Student: This site on a Priestia nucleotidyltransferase mixes greasy helical surface with many lysines and arginines. How can a 63-residue minibinder suit both?

The target: MRKIVQYETKWSLLYQMEKEALLNTLKDFSVDIEHIGSTSVPGLAGSPIVDILIGVKREEDINEVRAILKNKSHVYVAEKEMFVLLKEGVPAAHYPPIMTAKNARRLIPHDARRSHVYVTVSESPYWNERINFREQLRSSERARKKYEGMKYELSKRLWNDISTYEYKKEEFIQRSL

The starting binder: MKTIEELIEEIEEIVDGDNFENKELFLSLVKQLQDLAIEEGEFDEVDEVLEYAQESVAEFISR

Folding the sequences together gives this model.
């Protein structure tokens, strides 16, 4: 099970550094950049990986913005429309520039990841859902606890189901010997 | 009735997209796959999918 840490105020500083770098990389485009995920919500436990949402103002520019973000330090995961930004010191040649969601999850350890960057159209339904969700969590301790509870329940139920399956599988194998 | 292959495809679609908002559907598909694997004695591909699902949920809850 992945380690969940308490919120740290340094996440906001790390986000600002990433935002400045992304704005420079995308200087020829008008984009919106937002901090999302658990590191954007004071008081929410989660992974120490900063999640960033980029909104392209014109839908026709989205593929060009994604192409510019594809570089040697960024791994694109198409199923998630997400870039994994690698930490300094992780060799870019260690991973292919495009990976499936399955391979990225299995092969890129969390401690090699600096941030996750998602690209969408500003004010699209996807954009609005992510921003509204962040604001709900920012505004309510009860919402934060409920969300943490839902995540814990999912993890616990899956772990229990797999543990039961492993027991039943061992019984099947023993009866077959 | 769904086959092991069909259940794997549905589970992988949910997992690949981090679509855990409908957790009851996801957990139901996982349970169906596990039950069918035990009934048929087919474990190798099922074990791989369950490991992938477990890793993916761990990442999702950390996000």
């Amino acid at each position: 099970m992945r380690k969940i840490v308490q919120y740290e105020t340094k996440w906001s500083l790390l986000y600002q550094m990433e935002k400045e770098a992304l704005l420079n990389t995308l200087k020829d485009f008008s984009v919106d950049i937002e901090h999302i995920g658990s590191t954007s919500v004071p008081g929410l436990a989660g992974s120490p990986i900063v999640d960033i949402l980029i909104g392209v103002k014109r839908e026709e520019d989205i593929n060009e913005v994604r192409a510019i973000l594809k570089n040697k330090s960024h791994v694109y995961v198409a199923e998630k429309e997400m870039f994994v930004l690698l930490k300094e010191g992780v060799p870019a040649a260690h991973y292919p520039p495009i990976m499936t969601a399955k391979n990225a999850r299995r092969l890129i350890p969390h401690d090699a990841r600096r941030s996750h960057v998602y690209v969408t159209v500003s004010e699209s339904p996807y954009w609005n859902e992510r921003i509204n969700f962040r604001e709900q969590l920012r505004s309510s301790e009860r919402a934060r606890k409920k969300y943490e509870g839902m995540k814990y329940e999912l993890s616990k139920r899956l772990w229990n189901d797999i543990s039961t399956y492993e027991y039943k599988k061992e019984e099947f194998i023993q009866r077959s010997l | 009735m769904k086959t092991i292959e069909e259940l794997i495809e549905e589970i992988e679609e949910i997992v690949d997209g981090d679509n855990f908002e409908n957790k009851e559907l996801f957990l139901s598909l996982v349970k169906q796959l596990q039950d069918l694997a035990i009934e048929e004695g087919e474990f190798d591909e099922v074990d791989e999918v369950l490991e992938y699902a477990q890793e993916s949920v761990a990442e999702f809850i950390s996000r």

Tutor: It has to cover nonpolar groups without stranding charges away from water. Every structure and binding effect here is a computed estimate, awaiting experimental confirmation. Mutations are always in the binder. Residues numbered above 63 are the target's, and lower ones the binder's unless stated.

Student: What happens with Leu27 to Asn, Gln54 to Ile and Arg63 to Gln?

Tutor: The design ranks far lower than the start, which remains the running best. In helix 2, Leu27 lies against the target's Leu154, Arg157 and Leu158, whereas polar Asn keeps only Arg157. Lost nonpolar contact is a likely cost. Ile54 still meets Ile162, and Gln63 only grazes the target.

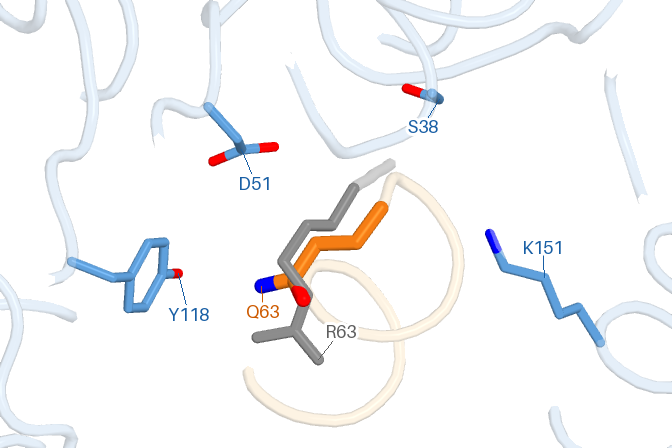
Arg63 to Gln near the target's Ser38 and Lys151, with the old side chain gray, the new orange and target residues blue. Dashes in these pictures mark polar contacts in a single prediction; the description keeps to bonds found in a majority of the models.

Student: And Ala58 to Glu with Arg63 to Gln?

Tutor: The modelled interface improves, making this the running best. In helix 3, Ala58 hardly reaches the target, but Glu hydrogen-bonds to Ser155 and Trp159. At the tail, Gln63 removes a positive charge near Lys80 and makes a backbone hydrogen bond to Lys151. Either mutation could be responsible.

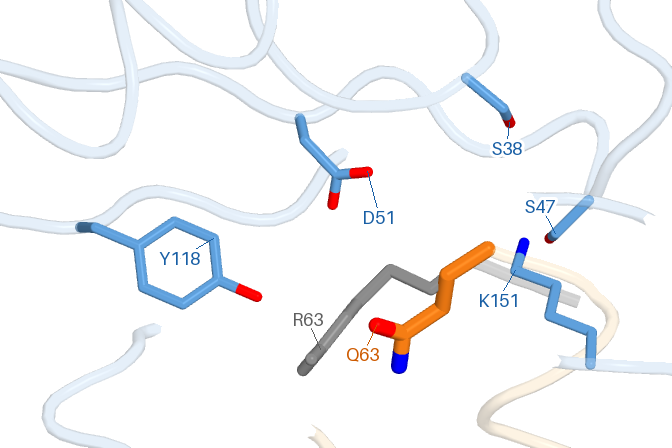
Arg63 to Gln beside the target's Ser38, Ser47 and Lys151.

Student: On that design, how about Glu24 to Thr, Ala37 to Ser and Glu48 to Trp?

Tutor: It is expected to be a much weaker binder. Glu24 loses its salt bridge to Arg157, and Glu48 its bridges to Lys102 and Arg106. Trp48 rests on Arg106 and Ser37 hydrogen-bonds to Tyr165, but these apparently cannot replace the charge pairs.

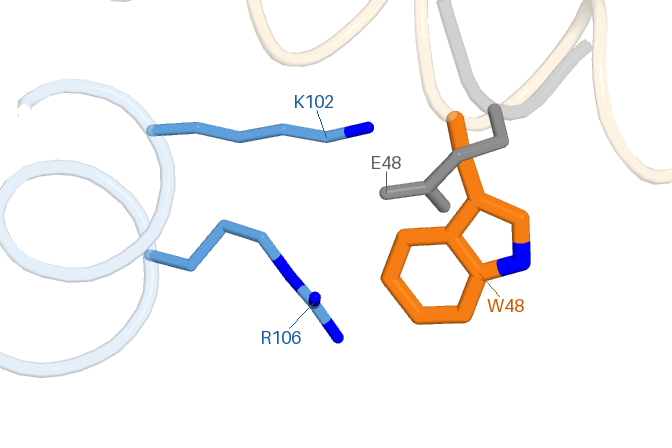
Glu48 to Trp near the target's Lys102 and Arg106.

Student: Val15 to Trp, Leu27 to Glu and Ala53 to Lys?

Tutor: This ranks far lower, with no reliable placement of the binder, so contacts cannot explain it. Leu27 and Ala53 both lie near Leu158 beforehand, and charges may be unwelcome there.

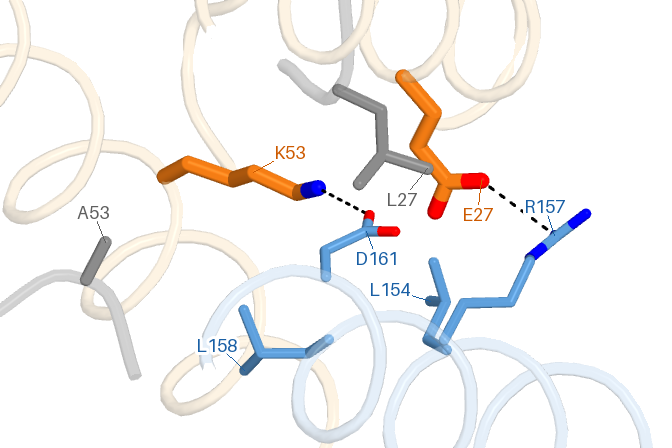
Leu27 to Glu and Ala53 to Lys, with the target's Leu154, Arg157 and Leu158.

Student: What of Glu48 to His, Glu51 to Asp and Glu59 to Tyr?

Tutor: The modelled interface deteriorates. His48 holds no lasting contact, and Tyr59 trades salt bridges to the target's Arg2, Arg105 and Arg113 for contact with Arg105 and a hydrogen bond to His116. This basic patch seems to prefer acids. Position 51 stays peripheral.

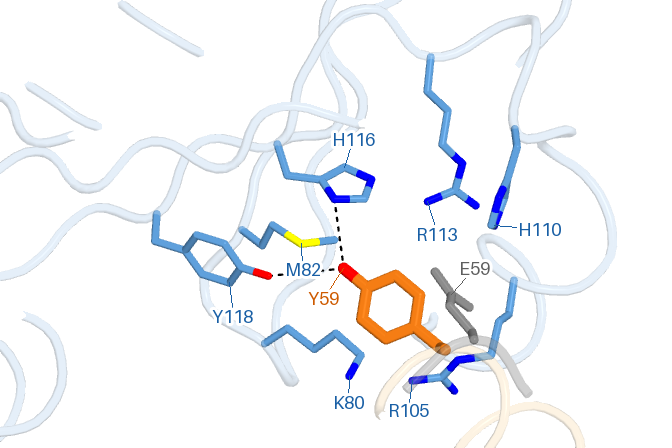
Glu59 to Tyr among the target's Arg105, Arg113 and His116.

Student: Lys23 to Phe, Leu27 to Phe and Gln63 to Asn?

Tutor: A much weaker binder is expected. Phe23 still meets Met150 and Leu154, and positions 27 and 63 keep their partners. However, Phe20 and Phe26 both leave Leu154, and Phe26 leaves Leu158 too. The added rings may crowd their neighbors.

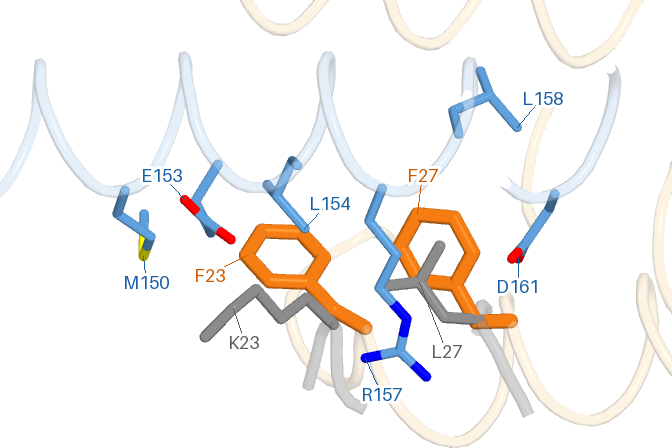
Leu27 to Phe and Lys23 to Phe along the target's Met150, Leu154 and Leu158.

Student: How do Asp18 to Glu, Glu51 to Asp and Gln54 to His fare?

Tutor: They rank lower. Loop residue Asp18 pairs with Lys80 and Arg105, while the longer Glu keeps only Lys80. His54 adds contact with Leu158, and Asp51 remains marginal. Glu48 also loses Arg106, so poorer charge pairing may be the cause.

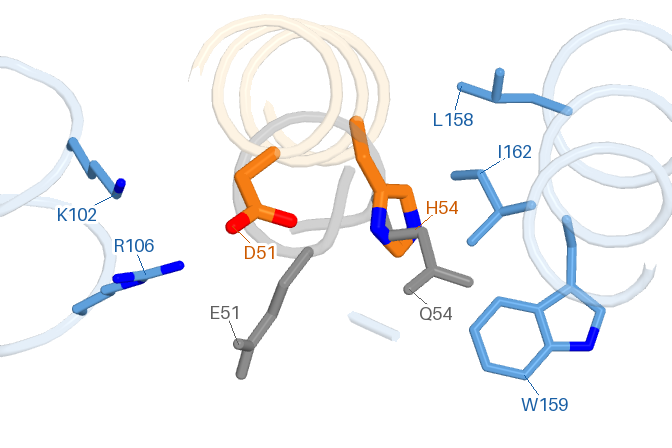
Gln54 to His and Glu51 to Asp, with the target's Arg106, Trp159 and Ile162.

Student: Phe26 to Tyr with Gly41 to Asn?

Tutor: The modelled interface deteriorates sharply. Phe26 sits against Leu154 and Leu158, but Tyr only brushes Leu154, perhaps because its hydroxyl suits that greasy spot poorly. Asn41, in a loop, settles onto Phe172 without rescuing the design.

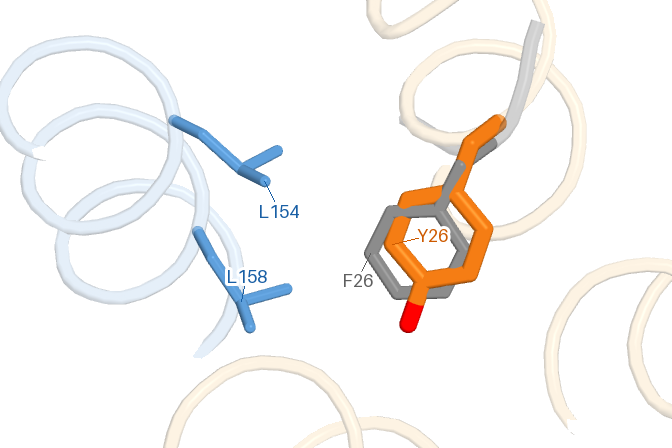
Phe26 to Tyr beside the target's Leu154 and Leu158.

Student: Phe20 to Gly, Val46 to Ile and Phe60 to Leu?

Tutor: That design ranks far lower. Gly20 has no side chain to cover Leu154, and Ile46 loosens from Tyr165. Leu60 merely skims the target, where Phe spans Met150, Lys151 and Leu154. Being nonpolar is probably not enough without the right shape.

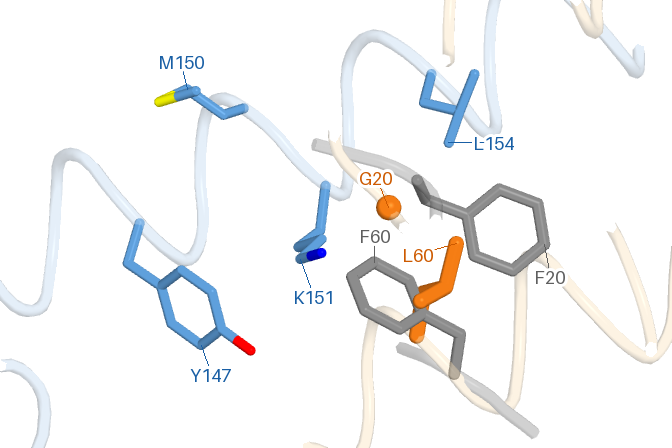
Phe60 to Leu and Phe20 to Gly around the target's Met150, Lys151 and Leu154.

Student: Gly17 to Ala, Lys23 to Thr and Gln63 to Arg?

Tutor: It is expected to be a weaker binder. The shorter Thr23 keeps Leu154 but loses Met150 and Glu153, which may matter. Arg63 swaps the backbone hydrogen bond to Lys151 for one with the target's Ser38. Ala17, like Gly, scarcely meets Glu79.

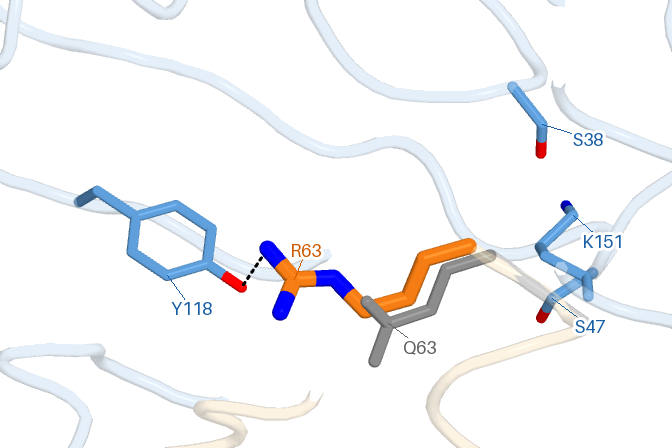
Gln63 to Arg near the target's Ser38 and Lys151.

Student: What about Phe26 to Lys, Leu50 to Met and Ser62 to Thr?

Tutor: The ranking falls a long way, and the binder shifts position. Lys26 abandons both target leucines, plausibly because its charge prefers water. Met50 keeps Tyr165 and adds Asp161. Thr62 still touches the target's Ser47 but loses the backbone hydrogen bond to it.

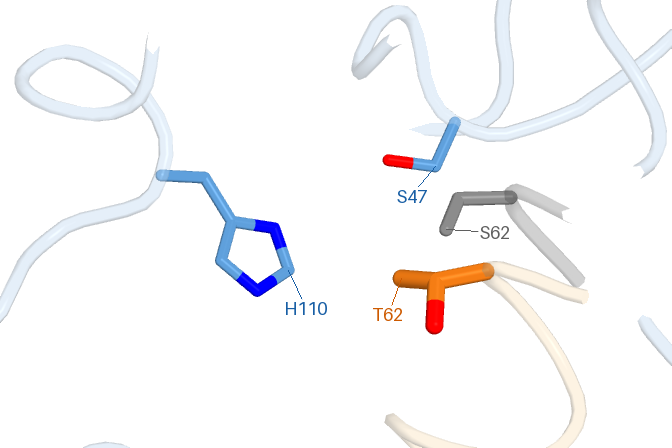
Ser62 to Thr near the target's Ser47 and His110, with the old binder overlaid on the new pose.

Student: Gly17 to Ala, Gln54 to Lys and Ile61 to Leu?

Tutor: This is expected to be a stronger binder and becomes the running best. Leu61 keeps Lys151 and Ser155 and adds a backbone hydrogen bond to Lys151. Lys54 lies against Trp159 and Ile162 as Gln does, and Val57 now reaches Trp159. Ala17 remains at the margin. Helix 3 may seat better, though no single mutation can take the credit.

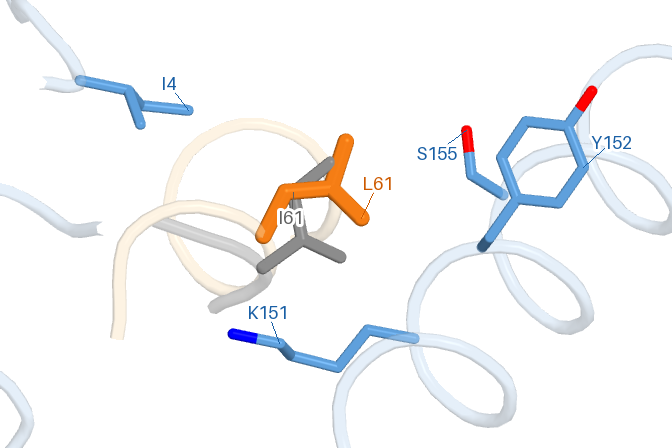
Ile61 to Leu beside the target's Lys151 and Ser155.

Student: From there, Gln34 to Asn and Glu59 to Ala?

Tutor: The modelled interface deteriorates badly. Asn34 retains the hydrogen bond to Asp161's backbone but fits less closely against that residue. Ala59 cannot form Glu's salt bridge to Arg105, and the bridges from Glu12 and Glu48 also vanish, again suggesting that charge pairing matters.

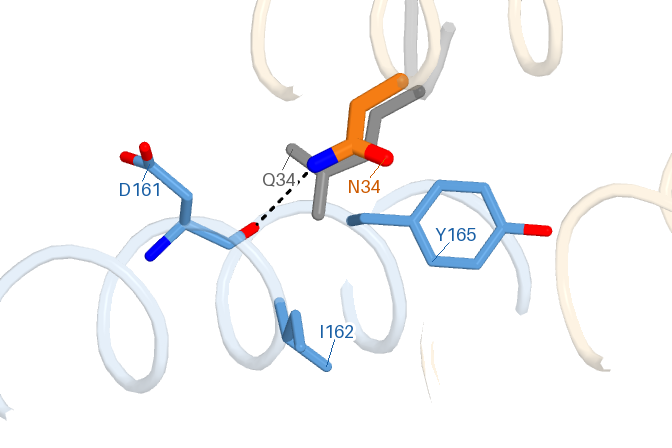
Gln34 to Asn near the target's Asp161 and Tyr165.

Student: Phe26 to Tyr with Asp35 to Asn?

Tutor: It ranks far lower. Tyr again loosens from Leu154 and Leu158, while Asn35 gives up only a faint contact with Lys168. Two large drops with Tyr26 cast suspicion on its hydroxyl, although it never appears alone.

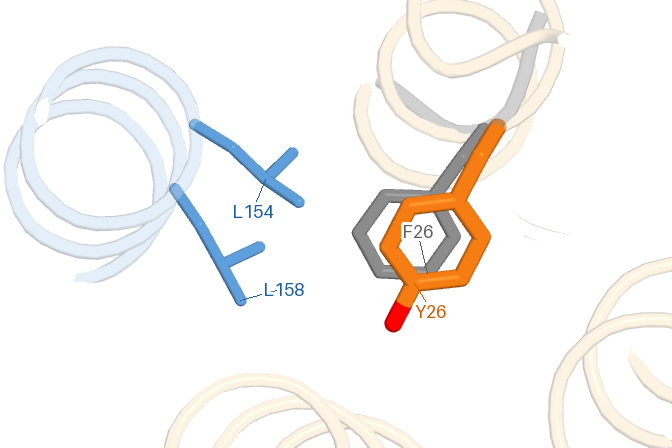
Phe26 to Tyr, with the target's Leu154 and Leu158.

Student: Glu48 to Met and Leu50 to Glu?

Tutor: Expect a far weaker binder from this pair. Met48 forfeits the salt bridge to Arg106. Leu50 covers Ile162 and Tyr165, whereas Glu loses Ile162 and brings its charge near Glu166. Each position seems to receive the chemistry that suits the other.

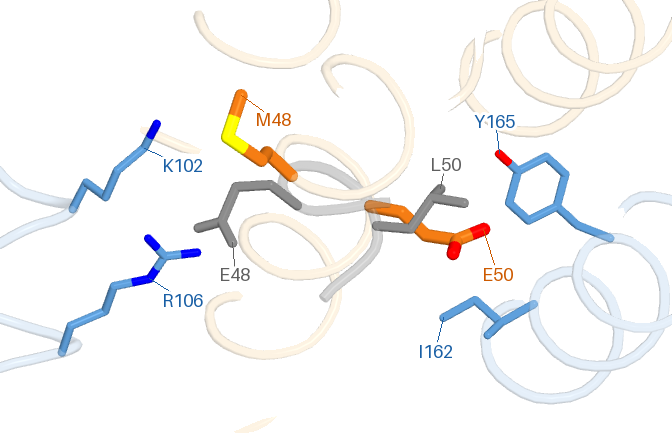
Leu50 to Glu and Glu48 to Met, with the target's Arg106, Ile162 and Tyr165.

Student: Lys23 to His and Phe60 to Lys?

Tutor: The modelled interface deteriorates greatly. His23 loses Met150, and Lys60 leaves Met150 and Leu154, likely exposing nonpolar surface while adding positive charge near Lys151. Asp18's salt bridges disappear as well.

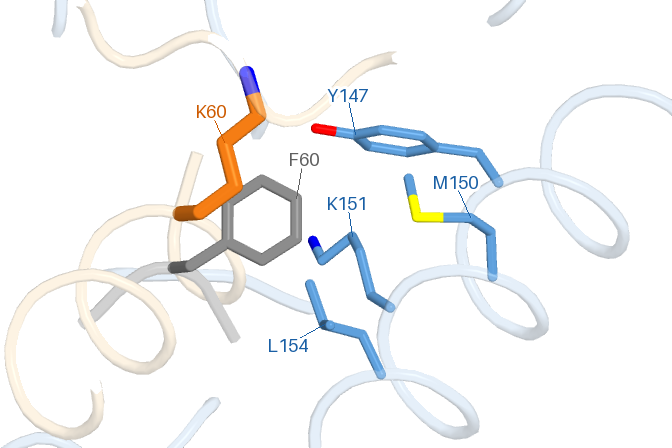
Phe60 to Lys near the target's Met150, Lys151 and Leu154.

Student: Which design is best overall?

Tutor: The one combining Ala58 to Glu and Arg63 to Gln with Gly17 to Ala, Gln54 to Lys and Ile61 to Leu. It ranks far higher than the start, with a confidently predicted interface.

Its sequence: MKTIEELIEEIEEIVDADNFENKELFLSLVKQLQDLAIEEGEFDEVDEVLEYAKESVEEFLSQ

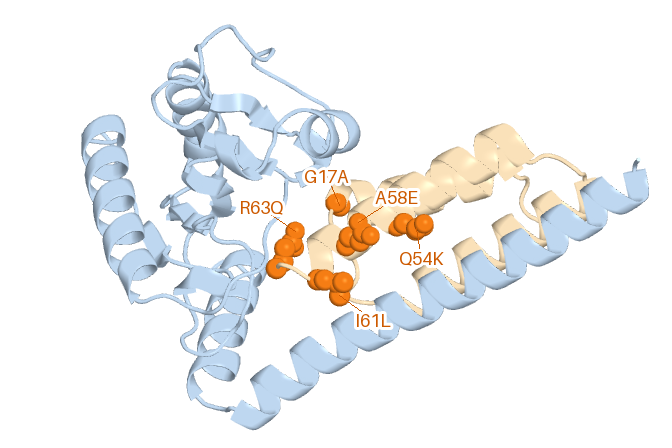
The whole final complex, with the target pale blue, the binder pale orange and side chains that differ from the start as orange spheres.

Student: So what does this target want from a binder?

Tutor: Since the mutations come in groups, each preference is an inference. The predictions favor well-fitted nonpolar side chains: binder Phe20, Phe26, Leu27, Val57 and Phe60 over the target's Met150, Leu154 and Leu158, and Ile38, Phe43, Val46 and Leu50 around its Tyr165. They favor acids at binder positions 18, 24, 48 and 59, facing Lys80, Arg157, Arg106 and Arg105, a long Lys23 reaching Met150, and backbone hydrogen bonds from Leu61 and Gln63 to Lys151. They argue against removing those acids, putting polar or charged groups at 26, 27, 50 or 60, shrinking the aromatic residues, and crowding extra rings onto Leu154.